# A minibinder for the putative monooxygenase YcnE

The target is the putative monooxygenase YcnE: MIKIVAKNTVKEGKKEELLLLIKELVDKSRAEEGNISYDLCEDINDSNVLTFIEEWKDQDAIDKHNATEHFTRLVPKIGALTIAEGSEIRLYTKVL

The starting binder: EEKEKEEIREKIEKVLKELAEFDGDDDSGVEFFFIYFKQIFKYRNKKSLEKMYEDLKEELEERR

Predicted starting complex, target first:
């Protein structure tokens, strides 16, 4: 099981548009066989910091996810609405 | 084997660029796409990269 934490910051004035794209991404990602959970979380101290917190069965599930129609179509559009500075993606294995 | 992994990464980046061009995405969205995949590449061996390339290539062909 692999957990992904992908931190993003939305561009000023773009949050509503971004959330519509992310809703579709979340809904379709949750339907993938290898997906355990897929959530978008808002930083409690900065409402413009939106973080994906995902759990995947294994690395192969993540690879399939990255090649899906919804990922490859939506992620560049989401990226265009976020600030490159401060973006961070980390992968974790669960210890406890 | 590192040279082969680099060649596969370049092939993946070409497919990602073609997908973005087909979809009409702007340059900042394409750059975000590449930044994401560069982070993912850090943790992959040659076999995983080859599979990633084949899956992405298949998606590109289905979209055409």
């Amino acid at each position: 099981m692999i957990k992904i934490v992908a931190k993003n910051t939305v561009k000023e004035g773009k949050k509503e548009e971004l959330l519509l794209l992310i809703k579709e991404l979340v809904d379709k990602s949750r339907a993938e066989e290898g997906n355990i959970s897929y959530d978008l979380c808002e930083d409690i101290n900065d409402s413009n910091v939106l973080t994906f917190i995902e759990e995947w069965k294994d690395q192969d599930a993540i690879d399939k996810h990255n090649a899906t129609e919804h990922f490859t179509r939506l992620v560049p559009k989401i990226g265009a609405l976020t600030i490159a500075e401060g973006s961070e993606i980390r992968l974790y294995t669960k210890v406890l | 084997e590192e040279k082969e992994k680099e060649e596969i990464r370049e092939k993946i980046e070409k497919v990602l660029k073609e997908l973005a061009e087909f979809d009409g995405d702007d340059d900042s969205g394409v750059e975000f796409f590449f930044i994401y995949f560069k982070q993912i590449f850090k943790y992959r061996n040659k076999k995983s990269l080859e599979k990633m390339y084949e899956d992405l290539k298949e998606e590109l062909e289905e979209r055409r």

Nothing here has been measured at the bench; all structures and binding outcomes are computed predictions.

## The binder's central helix

Design 1 changes Leu19 to Ile and Tyr36 to Val in the starting binder, our first reference. Leu19 rests on target Thr72, while Tyr36 hydrogen-bonds to target Asn66 and packs against Asn66, Phe71 and Ile89. The pair likely favors complex formation and becomes the reference, the best design so far and the base for further changes. Ile19 only grazes Thr72, and Val36 keeps just Ile89. A smaller residue at 36 may relieve crowding, but neither change is tested alone.

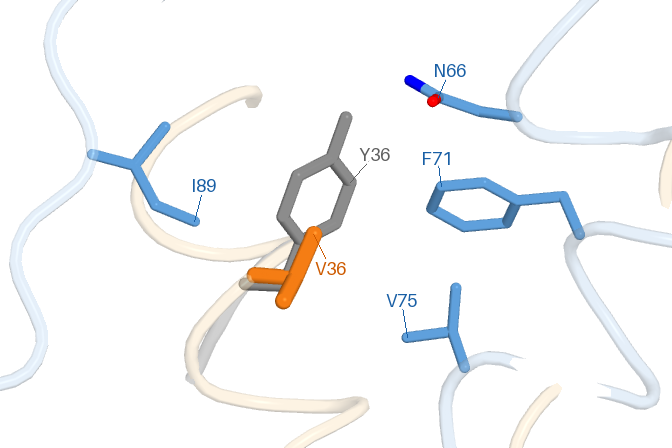
Binder Tyr36 to Val, with the old side chain gray, the new one orange, and target Asn66, Phe71, Val75 and Ile89 blue. Only one of the repeated predictions is pictured each time, with dashes for its possible hydrogen bonds; the text goes by what most predictions agree on, which may be fewer bonds.

Design 2 changes binder Phe32, which lies against target Val75 and Gly79, to Tyr. In the model, this seems favorable to binding, and it is carried forward. Tyr32 keeps that packing and hydrogen-bonds to target Asn8, a polar contact that may help in this setting.

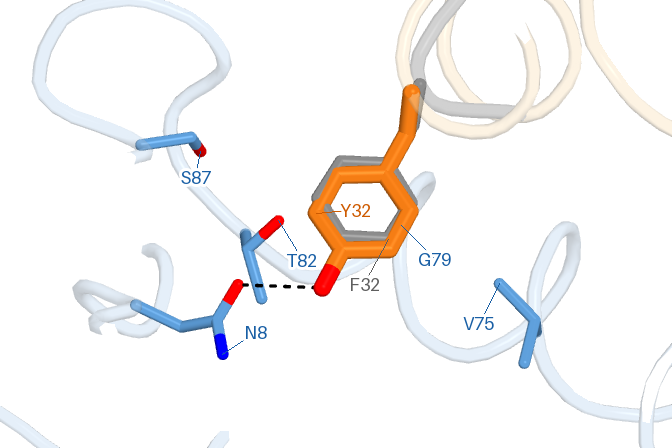
Phe32 to Tyr, near target Asn8, Val75 and Gly79.

Design 3 changes binder Asp25 to Glu and Tyr32 to Lys. Asp25 touches target Pro76 and forms a salt bridge with Lys77; Tyr32 meets target Asn8, Val75 and Gly79. Predicted affinity is greatly diminished, so the reference stays. Glu25 preserves the salt bridge, while Lys32 gives up Asn8 and Val75 for a hydrogen bond to target Ser87. Losing the ring is a plausible cause, although Glu25 may contribute.

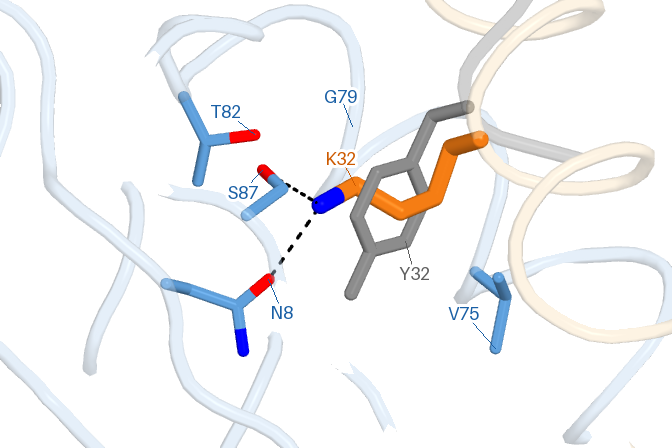
Tyr32 to Lys, near target Asn8, Val75, Gly79 and Ser87.

Design 4 changes binder Ser28 to Glu and Ile40 to Met. Ser28 only skims target Lys11 and Ala80, as Ile40 does Ile62 and Asn66. This variant's computed affinity increases, and it becomes the reference. Glu28 forms a salt bridge with Lys11, and Met40 reaches Leu91 on a target strand. Longer side chains probably close gaps, though either could account for the gain.

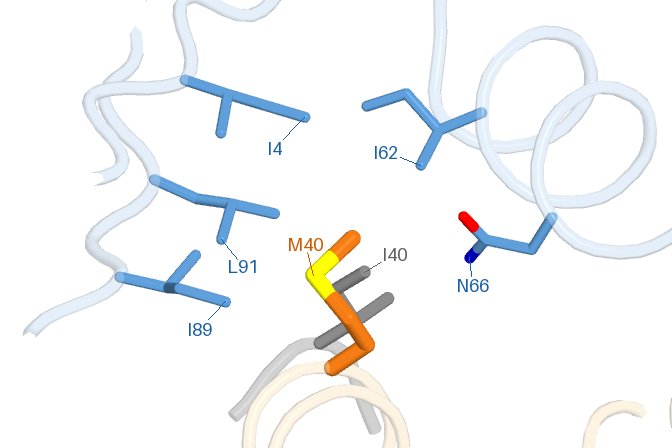
Ile40 to Met, near target Ile4, Ile62, Ile89 and Leu91.

## The third helix and the target's strand

Design 5 changes binder Gln39 to Trp and, in the third helix, Asp55 to Val. Gln39 lies against target Ile89 and hydrogen-bonds to its backbone; Asp55 brushes target Ala67. The pair likely disfavors complex formation strongly and is dropped. Trp39 and Val55 pack against those same partners, but the hydrogen bond is gone. Leaving the strand's backbone without its polar partner may be part of the cost.

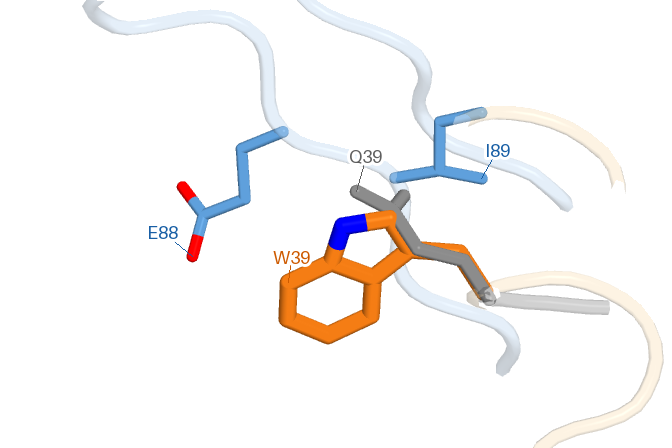
Gln39 to Trp, beside target Glu88 and Ile89.

Design 6 changes binder Met52, which rests on target Asp63, to Leu, and Asp55, near target Ala67, to Asn. Placed in the reference, these appear unfavorable to predicted binding and are not kept. Both new residues make only glancing contact, and binder Phe33 loses target Val75. Looser packing may outweigh the hydrogen bonds gained elsewhere.

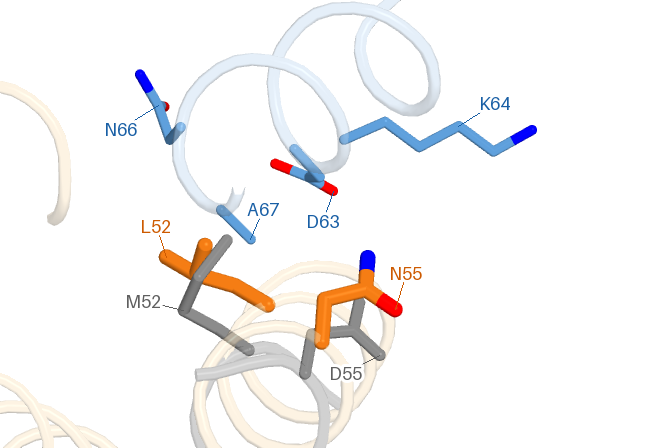
Met52 to Leu and Asp55 to Asn, near target Asp63, Lys64, Asn66 and Ala67.

Design 7 changes binder Lys46 to Leu and Leu56 to Tyr. Lys46 has no lasting target contact, and Leu56 sits on target Ala67. Modelled affinity improves, making this the reference. Leu46 stays clear of the target, while Tyr56 spreads across its Asn66, Ala67 and Thr72. Nearby, binder Phe41 gains Asn66 as Phe37 loses its target contacts. The broad tyrosine ring plausibly covers this surface better, though an indirect effect of Leu46 remains possible.

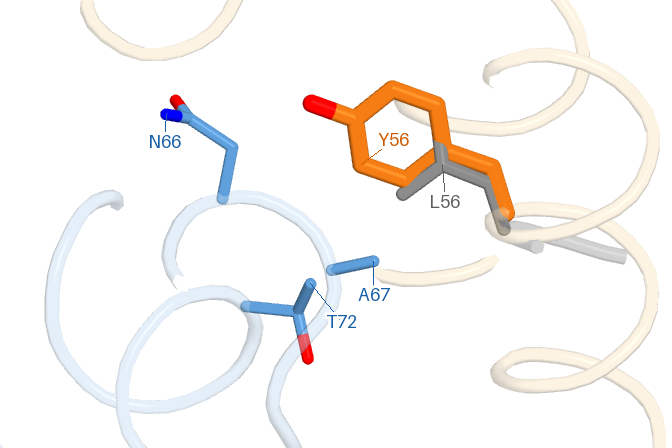
Leu56 to Tyr, beside target Asn66, Ala67 and Thr72.

## The patch around target Phe71

Design 8 changes binder Phe37, now without a steady target partner, to Tyr. This likely disfavors complex formation by a wide margin, and the reference stands. Tyr37 finds no steady partner either, so its contacts do not explain the result. Perhaps the hydroxyl disturbs how the binder's helices sit together.

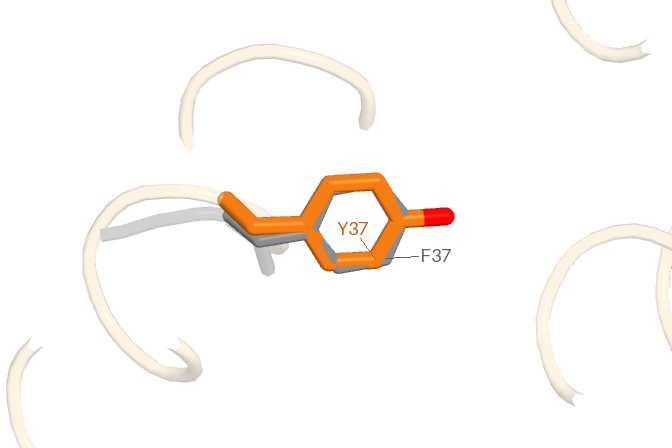
Phe37 to Tyr, with no target residue close enough to draw.

Design 9 changes binder Val36, nestled against target Phe71 and Ile89, to Phe. The change seems highly unfavorable to predicted binding and is discarded. Phe36 adds target Asn66, but binder Gln39, Met40 and Phe41 lose target Glu88, Ile4 and Asn66, respectively. A bulky ring here probably displaces its neighbors, which would fit design 1.

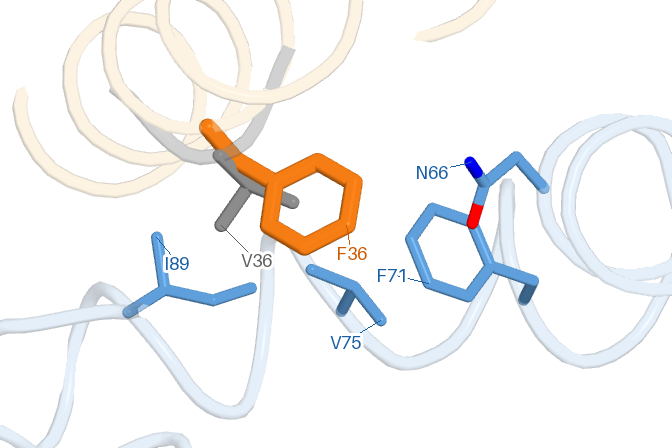
Val36 to Phe, among target Asn66, Phe71, Val75 and Ile89.

Design 10 changes binder Glu13 to Leu and Phe37 to Tyr; neither old residue steadily touches the target. Expected affinity falls far below that of the reference, which stays. Leu13 remains out of contact, whereas Tyr37 now meets target Phe71 and hydrogen-bonds to the Asn66 backbone. Binder Gln39 loses its backbone hydrogen bond, so accommodating the tyrosine may carry a cost elsewhere.

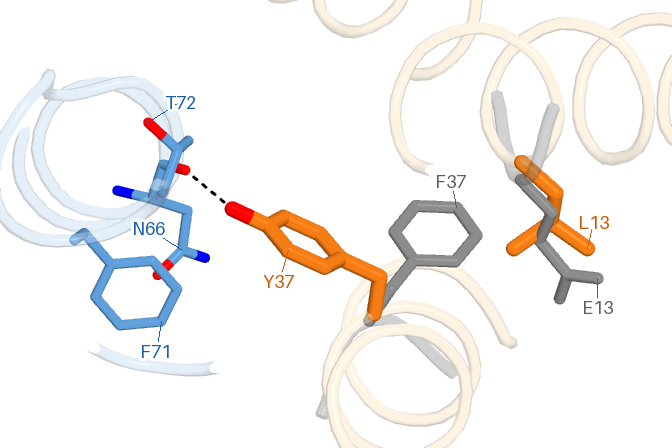
Phe37 to Tyr and Glu13 to Leu, with target Asn66, Phe71 and Thr72.

Design 11 changes binder Asp23 to Gln and Phe33 to Thr. Asp23 grazes target Thr72, Arg73 and Lys77, while Phe33 presses on target Phe71, Thr72 and Pro76. The variant's computed affinity decreases sharply, and it is set aside. Gln23 hydrogen-bonds to the Arg73 backbone, but Thr33 only skims target Val75 and Pro76. A small polar residue probably cannot replace the ring's packing.

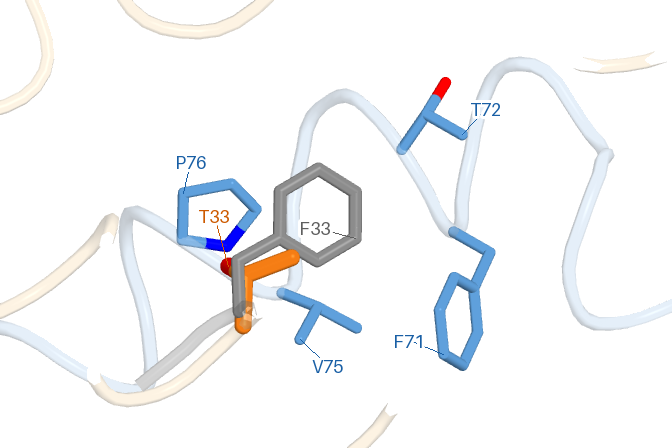
Phe33 to Thr, facing target Phe71, Thr72, Val75 and Pro76.

## The central helix and its flanking loops

Design 12 changes binder Tyr32, hydrogen-bonded to target Asn8 and lying on Val75 and Gly79, back to Phe. This likely leaves complex formation about the same, and the reference keeps Tyr. Phe32 retains the packing without the hydrogen bond. The ring therefore seems to matter most, while the hydroxyl's benefit in design 2 may depend on the surrounding sequence.

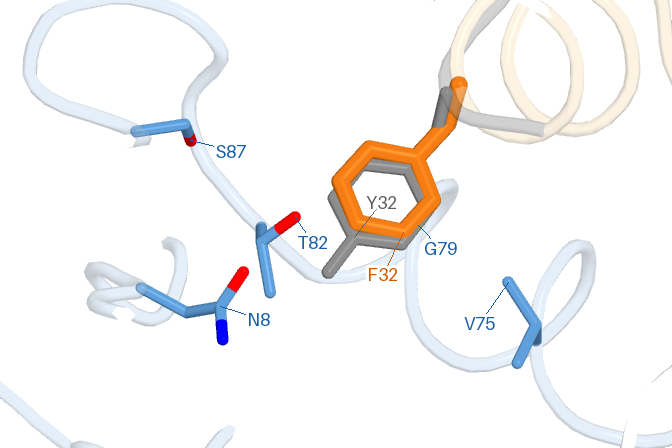
Tyr32 to Phe, near target Asn8, Val75 and Gly79.

Design 13 changes Asp26, a binder loop residue that brushes target Ala80, to Glu. In the model this appears unfavorable to binding, so Asp stays. Glu26 touches Ala80 just as lightly, while binder Gln39 and Met40 lose some packing. The local contacts offer no clear explanation.

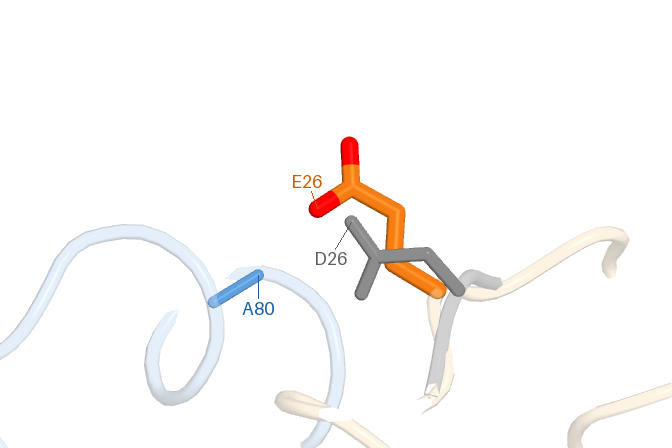
Asp26 to Glu, beside target Ala80.

Design 14 combines binder Val36 to Phe with Phe37 to Tyr. Val36 contacts target Phe71 and Ile89, and Phe37 has no steady partner. Predicted affinity is much diminished, and neither change is kept. Phe36 again adds target Asn66, Tyr37 stays unengaged, and binder Gln39 loses its backbone hydrogen bond. Apparently neither change compensates for the other.

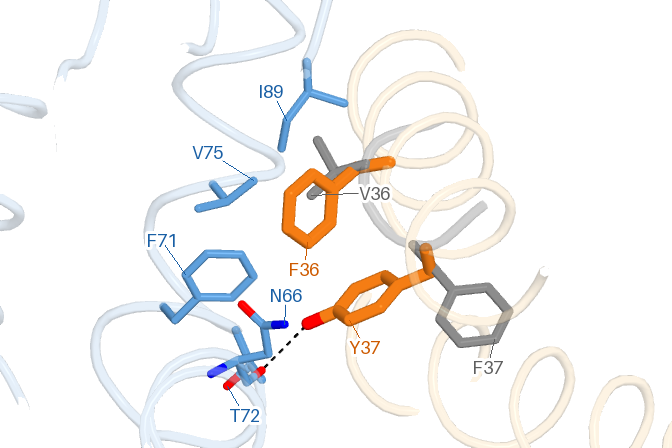
Val36 to Phe and Phe37 to Tyr, near target Asn66, Phe71 and Ile89.

Design 15 changes binder Asp26, lightly touching target Ala80, to Ser, and the unengaged Phe37 to Tyr. This variant's modelled affinity is far lower, leaving the reference in place. Ser26 still grazes Ala80, and Tyr37 makes no lasting contact. Design 8 suggests the tyrosine is enough to cause the loss, so the serine's effect is unclear.

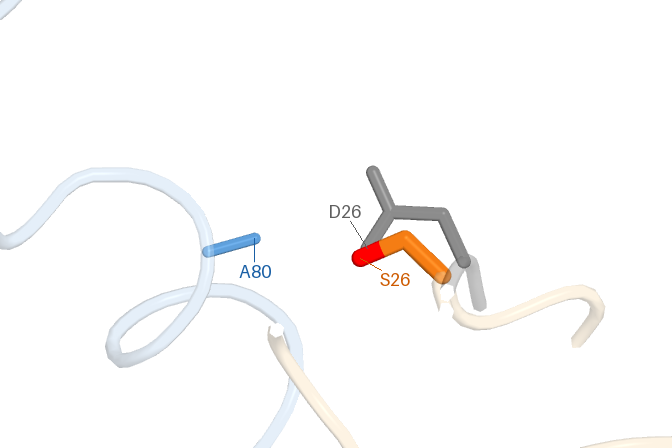
Asp26 to Ser, beside target Ala80.

Design 16 changes binder Phe33 to Ala and Arg44 to His. Phe33 covers target Phe71, Thr72 and Pro76; Arg44, in a loop, touches target Gln59 and forms a salt bridge with Asp63. The pair likely disfavors complex formation strongly and is dropped. Ala33 reaches only Pro76, and His44 replaces the salt bridge with a hydrogen bond. Lost nonpolar packing and lost charge pairing may both contribute.

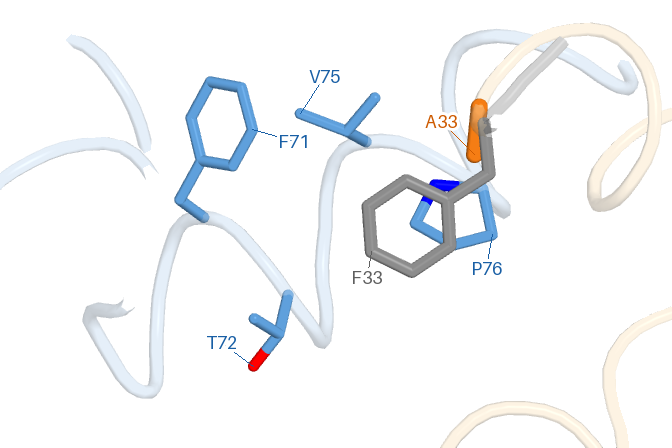
Phe33 to Ala, facing target Phe71, Thr72, Val75 and Pro76.

Design 17 changes binder Asp25 to Glu and Gln39 to Lys. Asp25 meets target Pro76 and Lys77; Gln39 lies along target Glu88 and Ile89, bonding to the latter's backbone. Together the changes seem highly unfavorable to predicted binding, and the reference holds. Glu25 keeps the salt bridge to Lys77, while Lys39 retains only packing against Ile89. As in design 5, the missing hydrogen bond is a plausible cause, though Glu25 may share responsibility.

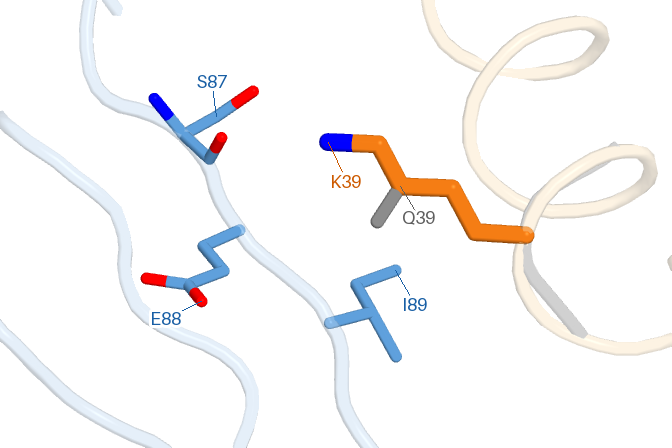
Gln39 to Lys, beside target Ser87, Glu88 and Ile89.

## The whole interface

Design 7 is the best overall, with a confidently modelled interface and predicted binding far better than the start's. It carries Leu19 to Ile, Ser28 to Glu, Phe32 to Tyr, Tyr36 to Val, Ile40 to Met, Lys46 to Leu and Leu56 to Tyr.

Its sequence: EEKEKEEIREKIEKVLKEIAEFDGDDDEGVEYFFIVFKQMFKYRNLKSLEKMYEDYKEELEERR

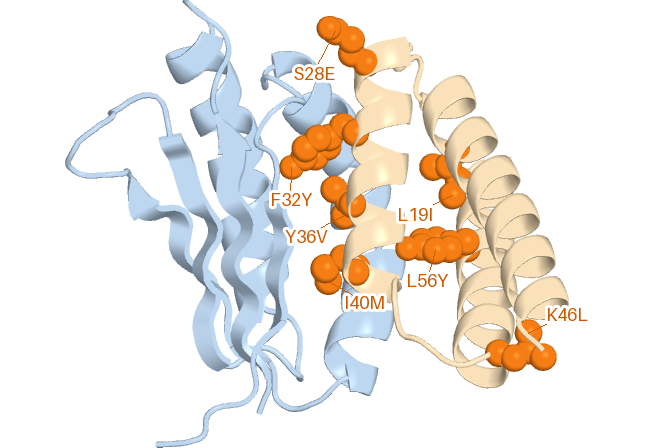
The final complex, with the target pale blue, the binder pale orange, and side chains that differ from the start as orange spheres.

The predictions favor a largely nonpolar binder face: an aromatic ring at 32 over target Val75 and Gly79, Phe33 against target Phe71, Thr72 and Pro76, compact Val36 against target Phe71 and Ile89, and flexible Met40 reaching target Ile4 and Ile89. From the third helix, Tyr56 covers target Asn66, Ala67 and Thr72.

Around this face, they favor matched polar partners: binder Asp25, Glu28 and Arg44 pair with target Lys77, Lys11 and Asp63, respectively, and binder Gln39 hydrogen-bonds to the target's Ile89 backbone. Many of these preferences rest on paired changes and remain tentative.

Single changes predict that the binder should avoid Phe at 36, Tyr at 37 and, less severely, Glu at 26. Paired changes also argue against removing the rings at 32 and 33 or replacing Gln39. On this target, an added contact appears to be worth little if it unsettles the fit around it.